# Fitting a minibinder to a RusA family nuclease

The surface under the binder was formed mainly by an exposed helix of the target and a neighbouring strand that ran out into a loop. Along the helix, charged and polar side chains lay beside a valine and a leucine, while a proline and a glycine marked the end of the strand. The target was the RusA family crossover junction endodeoxyribonuclease of Clostridioides mangenotii, and the binder was a 64-residue helical miniprotein.

Target sequence: MKVEFTIPGECESKERPRFNKISGTVRTADKTRNFEEVVRLTYGRRHYFDDKPIVLTVNIYSKRPKKPKHIIPTKKDLDNMLKAVQDGLNGVAYKDDRYISDIHTSKRFSDNARIEVTIEDL

Starting binder: QLAEMQAVIERQLARAKKLKPKQKKEYEKLVARYNAIEAAERPPEYLKQQYILLYGAINEFINQ

A model of the two together, with the target as the first chain:
Amino acid sequence: MKVEFTIPGECESKERPRFNKISGTVRTADKTRNFEEVVRLTYGRRHYFDDKPIVLTVNIYSKRPKKPKHIIPTKKDLDNMLKAVQDGLNGVAYKDDRYISDIHTSKRFSDNARIEVTIEDL
Amino acid sequence: QLAEMQAVIERQLARAKKLKPKQKKEYEKLVARYNAIEAAERPPEYLKQQYILLYGAINEFINQ
């Protein structure tokens, strides 16, 4: 089974816990939770991968800034962006992240900011 | 489903206003697009798709 879908727009990222454990947590939760809800709602009523290994591909496309310093997006860490997408799919595409055996991910500039996601059983 | 997406859009528009206060004209176009979707007499799946696309446009605006 293979599911492909696209989330339009810029990807958010999961923030790492900081030593400022009170104020930072509240702000992160609002931003990331909103994005994760969009991931969930975009996936919608697509296939649920029940009790099986998953190969996850997440290709992230961000708009080029006016003064880019590198040929790839560097504003957000790829692993944190990936985590936000993974967490948004929990409970709608699969039970949780423990079923993911393979991950393929990238970030690139594009004039069409989007996230291309593929979920496939192993 | 529609109500959840409307709440997401409203929260994201509030974020956009705080983060990009100097880009008032572009912000107002996003708000107008939201209002147009709310006024549309179209099937729920069409409206959901329009809200998802609008979220993407707001997020691009915030991240430029």

All structures and binding outcomes here were computed, and none was measured. Each mutant carried one swap and was compared with the template, meaning the best design up to that point. The starting binder could not be placed reliably on the target.

## M5D

The binder was altered by M5D, in helix 1, and its predicted grip loosened. Neither version settled into a trustworthy position, so there were no contacts to explain the loss.

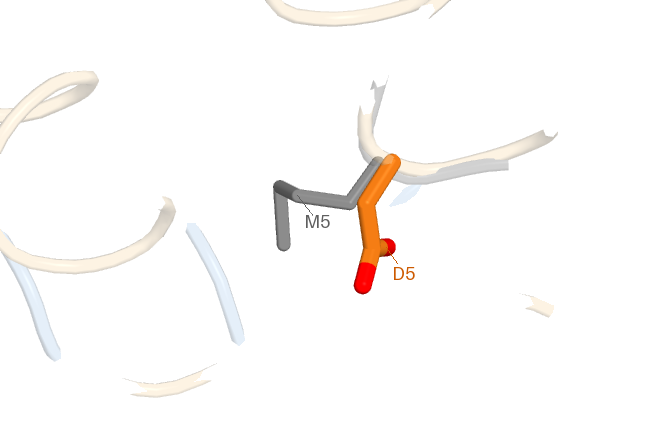
M5D, with the old binder laid onto the new pose and no target residue near enough to draw; close-ups show old side chains gray, new ones orange and target residues blue. These views use one predicted model apiece and draw its polar contacts as dashes; the text counts only contacts that most of the models share.

## Q12M

When Q12M was applied, modelled binding strengthened greatly, and this mutant became the template. The binder now had a defined position, yet M12, in helix 1, only grazed target N34. So slight a contact hardly explained the gain; methionine may instead have steadied the binder's own helices.

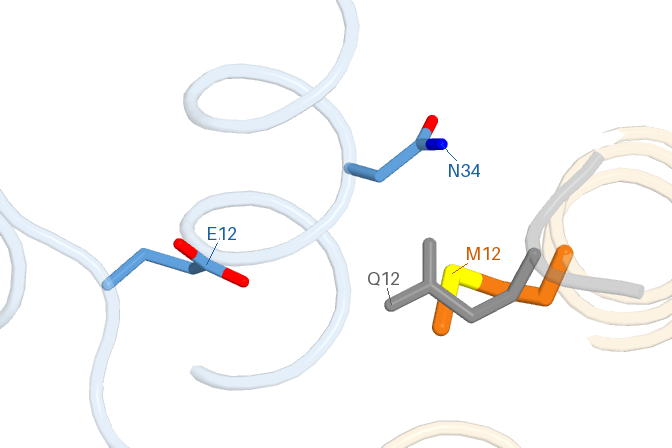
Q12M, with target E12 and N34.

## I52M

On this prediction, I52M made binding weaker. Both side chains rested against target P8 and T42 from helix 3. With the partners unchanged, I could only infer that branched isoleucine fitted the spot better than flexible methionine.

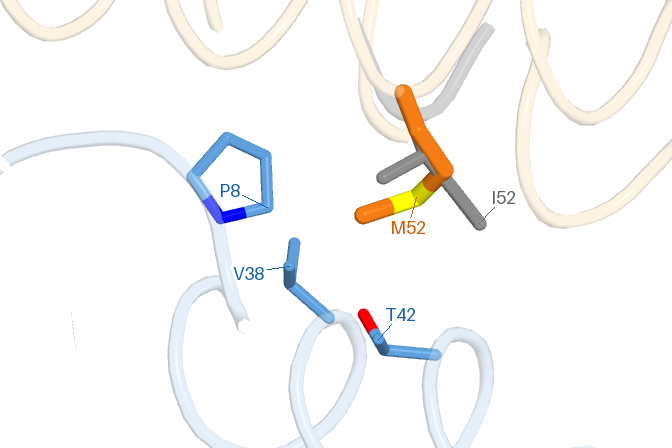
I52M, with target P8, V38 and T42.

## E60D

For the binder carrying E60D, predicted association was disfavored relative to the template. Glutamate, in helix 3, had formed a salt bridge with target K63, whereas aspartate merely brushed target G9, K63 and A113. The charge was the same, so the missing methylene probably left it short of the lysine.

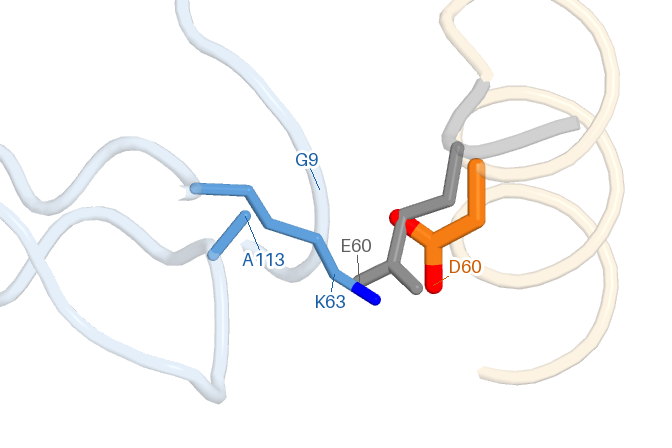
E60D, with target G9, K63 and A113.

## N59D

With N59D, the mutant ranked below the template in computed binding. This helix 3 residue kept its hydrogen bond to the backbone of target E10 and its contact with target G9, but stopped packing against E10. The new carboxylate was plausibly repelled by that glutamate.

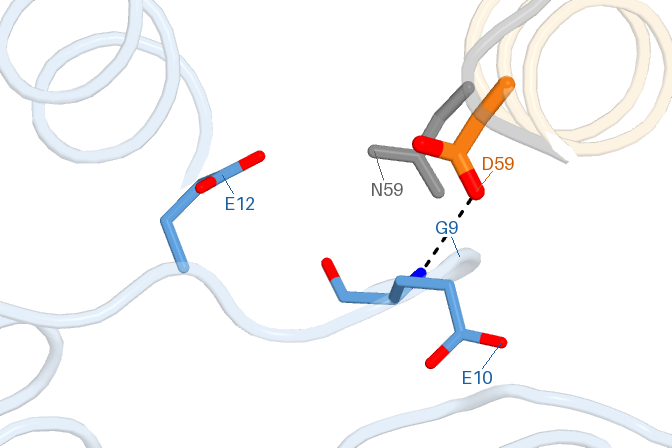
N59D, with target G9, E10 and E12.

## E38K

E38K, in helix 2 of the binder, favored predicted binding and was carried forward, making Q12M/E38K the template. Neither residue touched the target consistently, so the contacts offered no explanation. An indirect effect on the binder's fold or overall charge was possible.

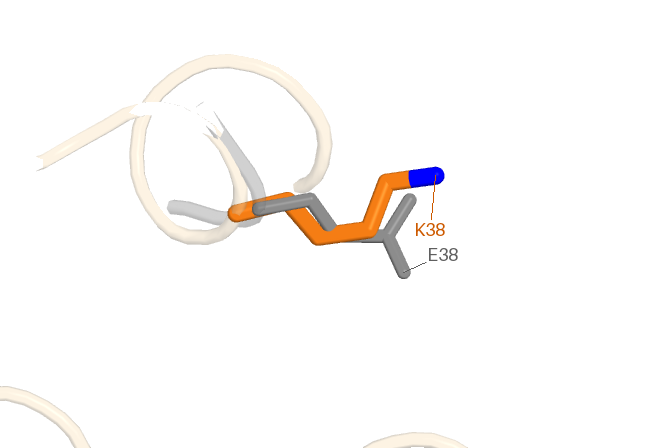
E38K, with no target residue near enough to draw.

## E4R

The swap E4R, in helix 1, left the modelled grip about as it was, and the template stood. Glutamate had paired with target R40 while sitting near the like charge of target E37. Arginine reversed this, pairing with E37 and approaching R40, and both lay against target L41. Binder V8 also gained contact with target V38 as binder Q1 left L41. The trades apparently cancelled.

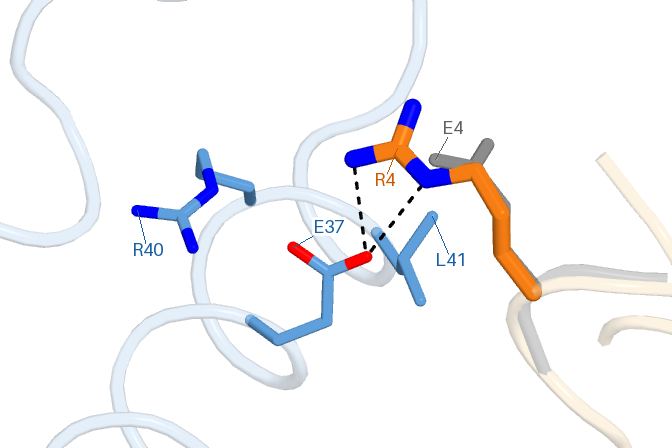
E4R, with target E37, R40 and L41.

## N59D on Q12M/E38K

When N59D was applied to the newer template, predicted binding weakened again. As before, the backbone hydrogen bond to target E10 survived while packing against that residue disappeared, suggesting that the acidic loop preferred a neutral amide.

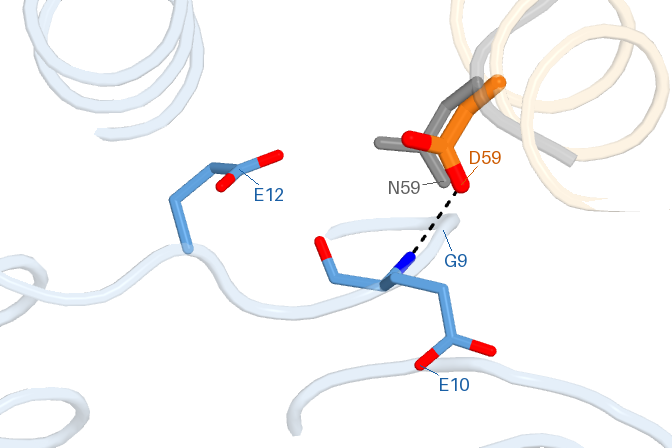
N59D, with target G9, E10 and E12.

## L53Y

By the calculation, L53Y made binding little different, and it was not kept. Neither side chain engaged the target steadily from this helix 3 position. Elsewhere, binder V8 met target V38 while binder E60 lost its salt bridge to target K63, perhaps an even exchange.

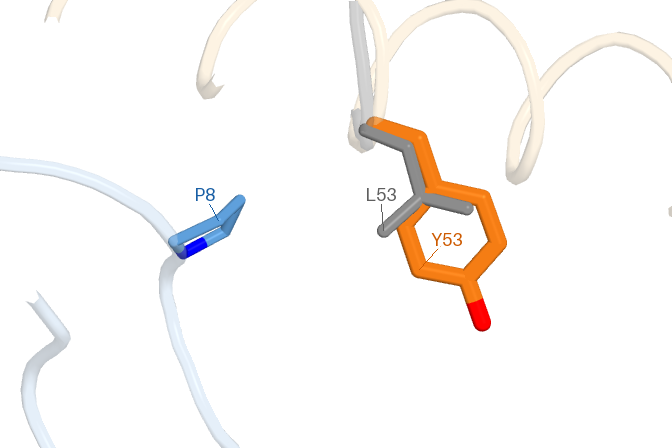
L53Y, with target P8.

## E60D on Q12M/E38K

For the mutant carrying E60D, modelled association was once more less favorable than the template's. The salt bridge to target K63 again gave way to glancing contacts with target G9, K63 and A113, consistent with a need for reach.

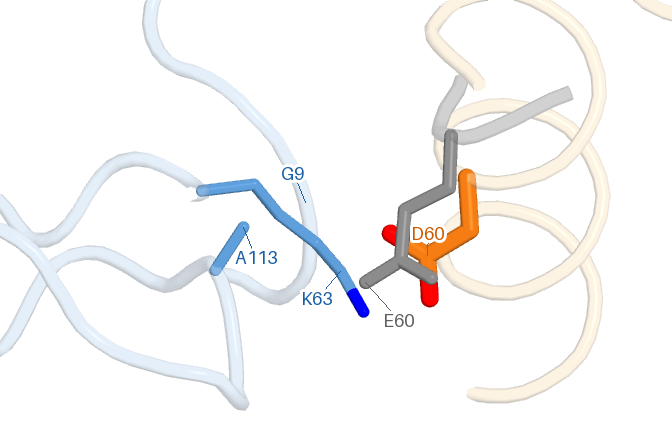
E60D, with target G9, K63 and A113.

## G56E

With G56E, the binder fell far below the template in predicted binding. Glycine had sat lightly against target P8 and G9, and with glutamate the complex had no reliable arrangement. Helix 3 probably passed too close to the target here to accommodate a long, charged side chain.

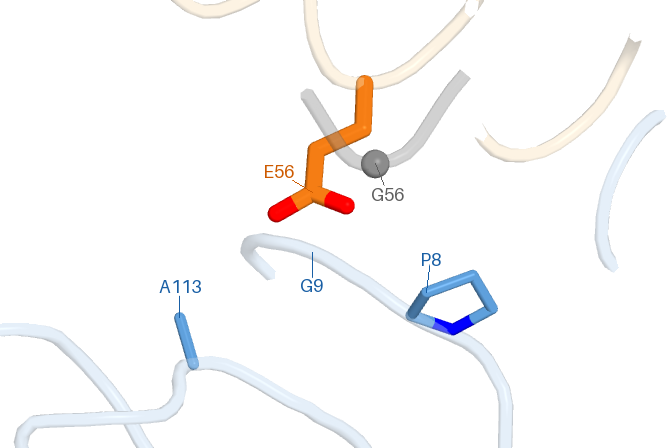
G56E, with target P8, G9 and A113.

## I52M on Q12M/E38K

I52M, within the binding face, again disfavored computed binding. Methionine retained isoleucine's contacts with target P8 and T42, but this time binder M5 came away from target L41. The altered shape may have disturbed how neighbouring helix 1 sat.

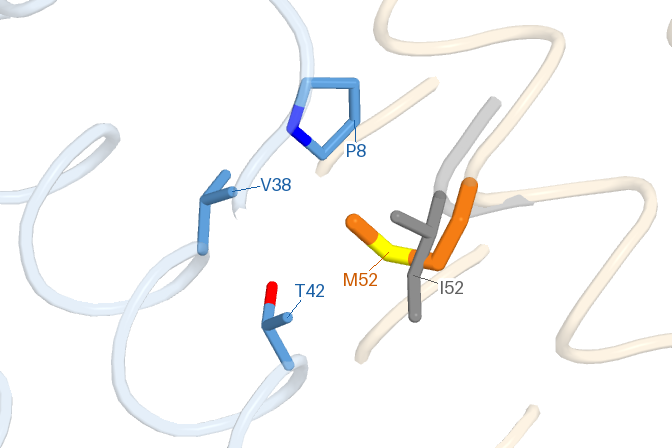
I52M, with target P8, V38 and T42.

## M5A

The binder was trimmed by M5A, and its expected grip stayed about the same, so the template remained. Alanine only skimmed target L41, where methionine had packed. In possible compensation, binder I52 reached L41, binder E60 met target A113, and binder R15 and K48 no longer sat near the like charges of target K31 and R46. Bulk seemed dispensable here, so the earlier aspartate may have suffered from its charge or poor helix propensity.

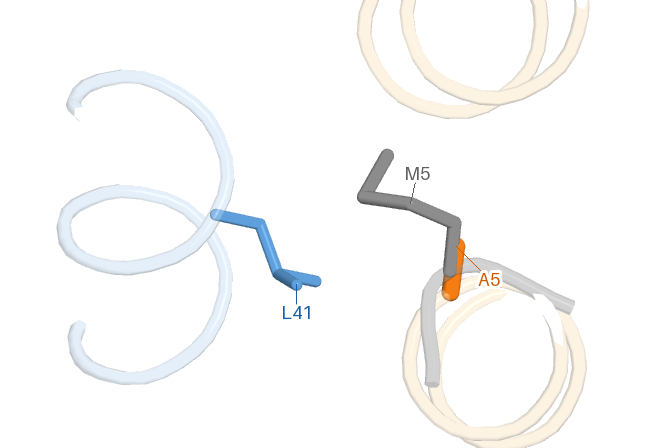
M5A, with target L41.

## R11L

When R11L was applied, predicted binding weakened sharply and the binder's placement became uncertain. From helix 1, arginine had hydrogen-bonded to target N34 and formed a salt bridge with target E37. Leucine could do neither, and those interactions presumably outweighed any repulsion from nearby target R33.

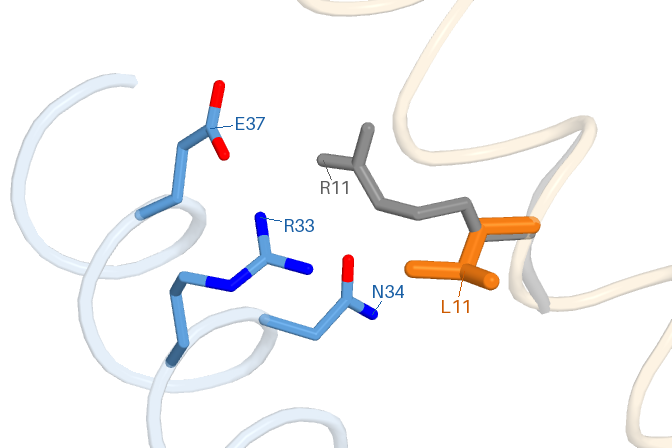
R11L laid onto the earlier design's pose, with target R33, N34 and E37.

## M12S

On this prediction, M12S made binding much weaker. Serine actually gained a hydrogen bond to target N34, which methionine had only grazed, but among other shifts binder N59 lost its packing against target G9. Since glutamine had also fared poorly, the position seemed to need a long, nonpolar side chain more than a polar partner for N34.

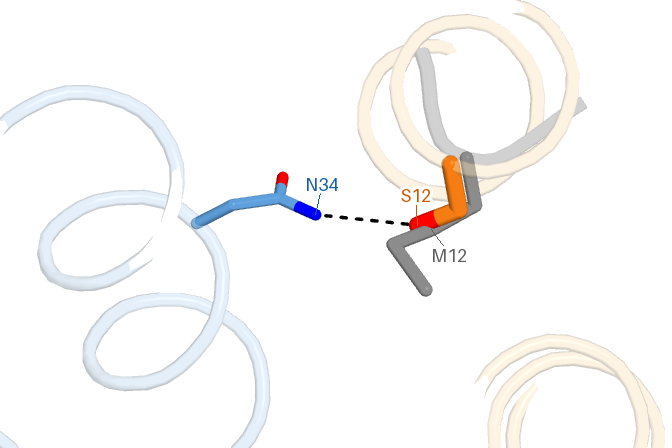
M12S, with target N34.

## E4F

For the binder carrying E4F, computed association was strongly disfavored. The ring lay against target E37 and L41, but the salt bridge to target R40 was gone. Binder Q1 and K48 lost their hold on L41, and binder V8 left E37, while helix 3 made new contacts with target P8, E12 and K63. The ring may have tilted the binder away from the target helix.

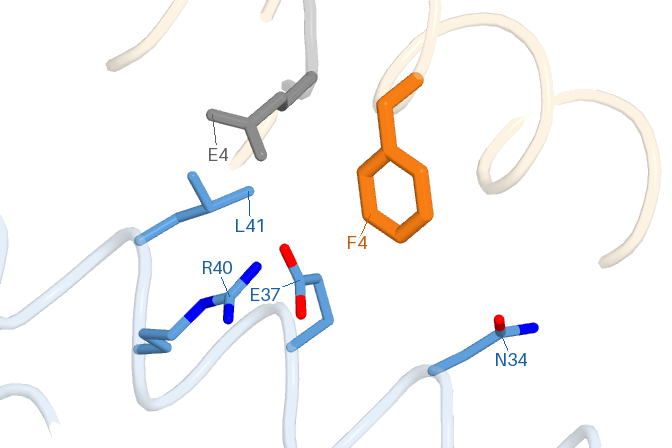
E4F, with target N34, E37, R40 and L41.

## E4W

With E4W, the mutant ranked far below the template as a predicted binder. Glutamate had engaged target R40 and L41, whereas tryptophan yielded no dependable complex. Taken with arginine and phenylalanine, this suggested that the charged patch accepted flexible side chains of either sign but resisted bulky rings.

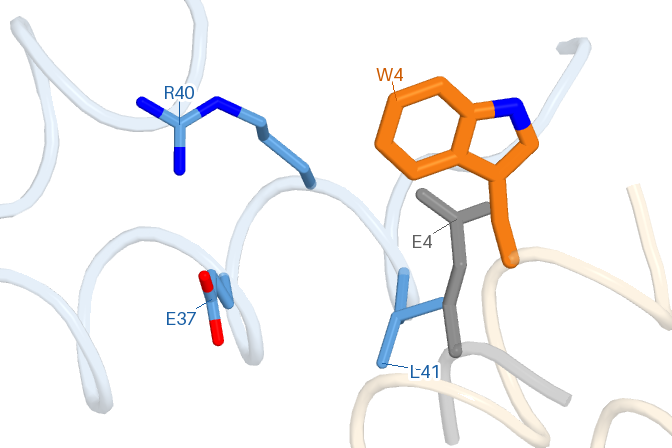
E4W, with target E37, R40 and L41.

## R15L

R15L, in helix 1, heavily disfavored modelled binding and left the binder without a clear position. Arginine had been near target K31, a like charge whose relief might have been expected to help. The contacts did not explain this result.

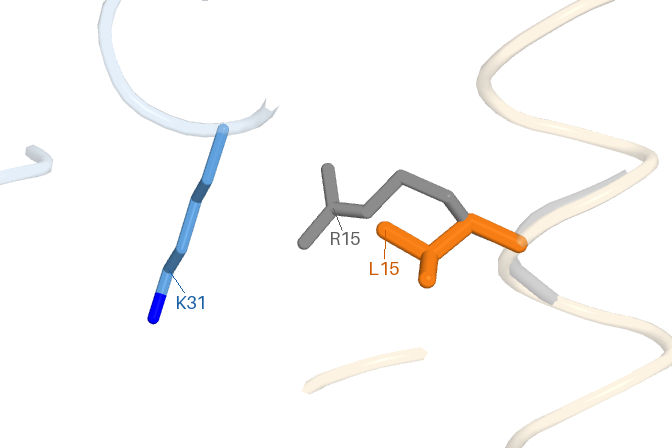
R15L laid onto the earlier design's pose, with target K31.

## E60M

The binder was altered by E60M, its predicted grip tightened, and the swap was kept. Methionine gave up the salt bridge to target K63 and nestled against target G9, E10, K63 and A113. Binder K48 also settled onto target T42, away from target R46. Given aspartate's losses, reach and packing appeared to matter more here than negative charge.

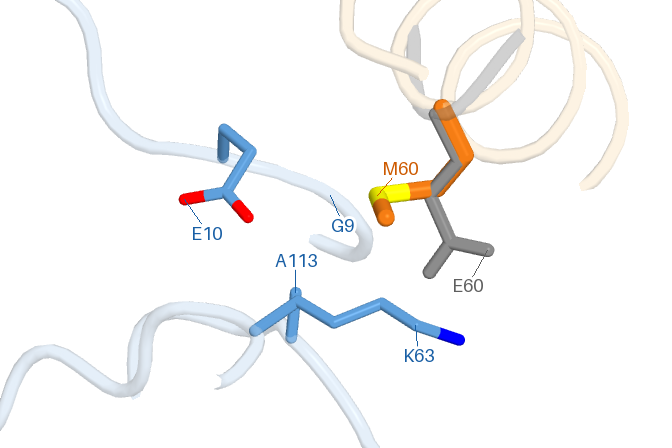
E60M, with target G9, E10, K63 and A113.

## Q12M/E38K/E60M and the target's preferences

The best design overall was Q12M/E38K/E60M, which ranked far above the start in predicted binding and had a confidently modelled interface.

Final binder: QLAEMQAVIERMLARAKKLKPKQKKEYEKLVARYNAIKAAERPPEYLKQQYILLYGAINMFINQ

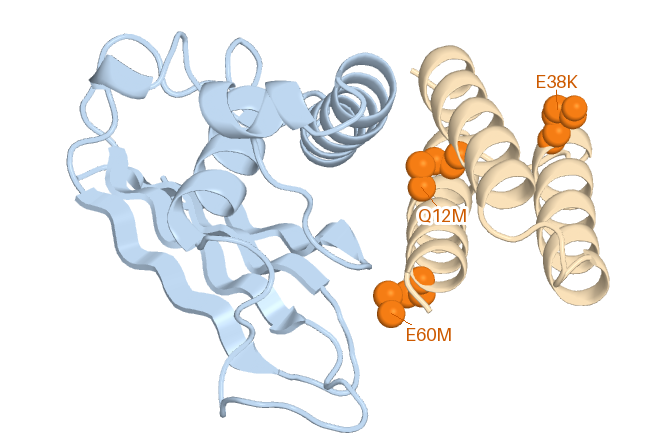
The whole final complex, with the target pale blue, the binder pale orange and the side chains changed by Q12M/E38K/E60M as orange spheres.

Along binder helix 1, the predictions favored arginine at 11, engaging target N34 and E37, and a flexible, charged residue at 4, near target E37, R40 and L41. They also favored methionine at 12, arginine at 15 and, in helix 2, lysine at 38, for reasons the contacts left open. Position 5 tolerated methionine or alanine.

Along binder helix 3, they favored branched isoleucine at 52 against target P8 and T42, tiny glycine at 56, neutral asparagine at 59 against target E10, and a long, nonpolar methionine at 60 between that loop and target K63 and A113. They argued against acidic swaps at binder positions 5, 56 and 59, aromatic rings at 4, polar residues at 12, leucine at 11 or 15, methionine at 52 and a short aspartate at 60.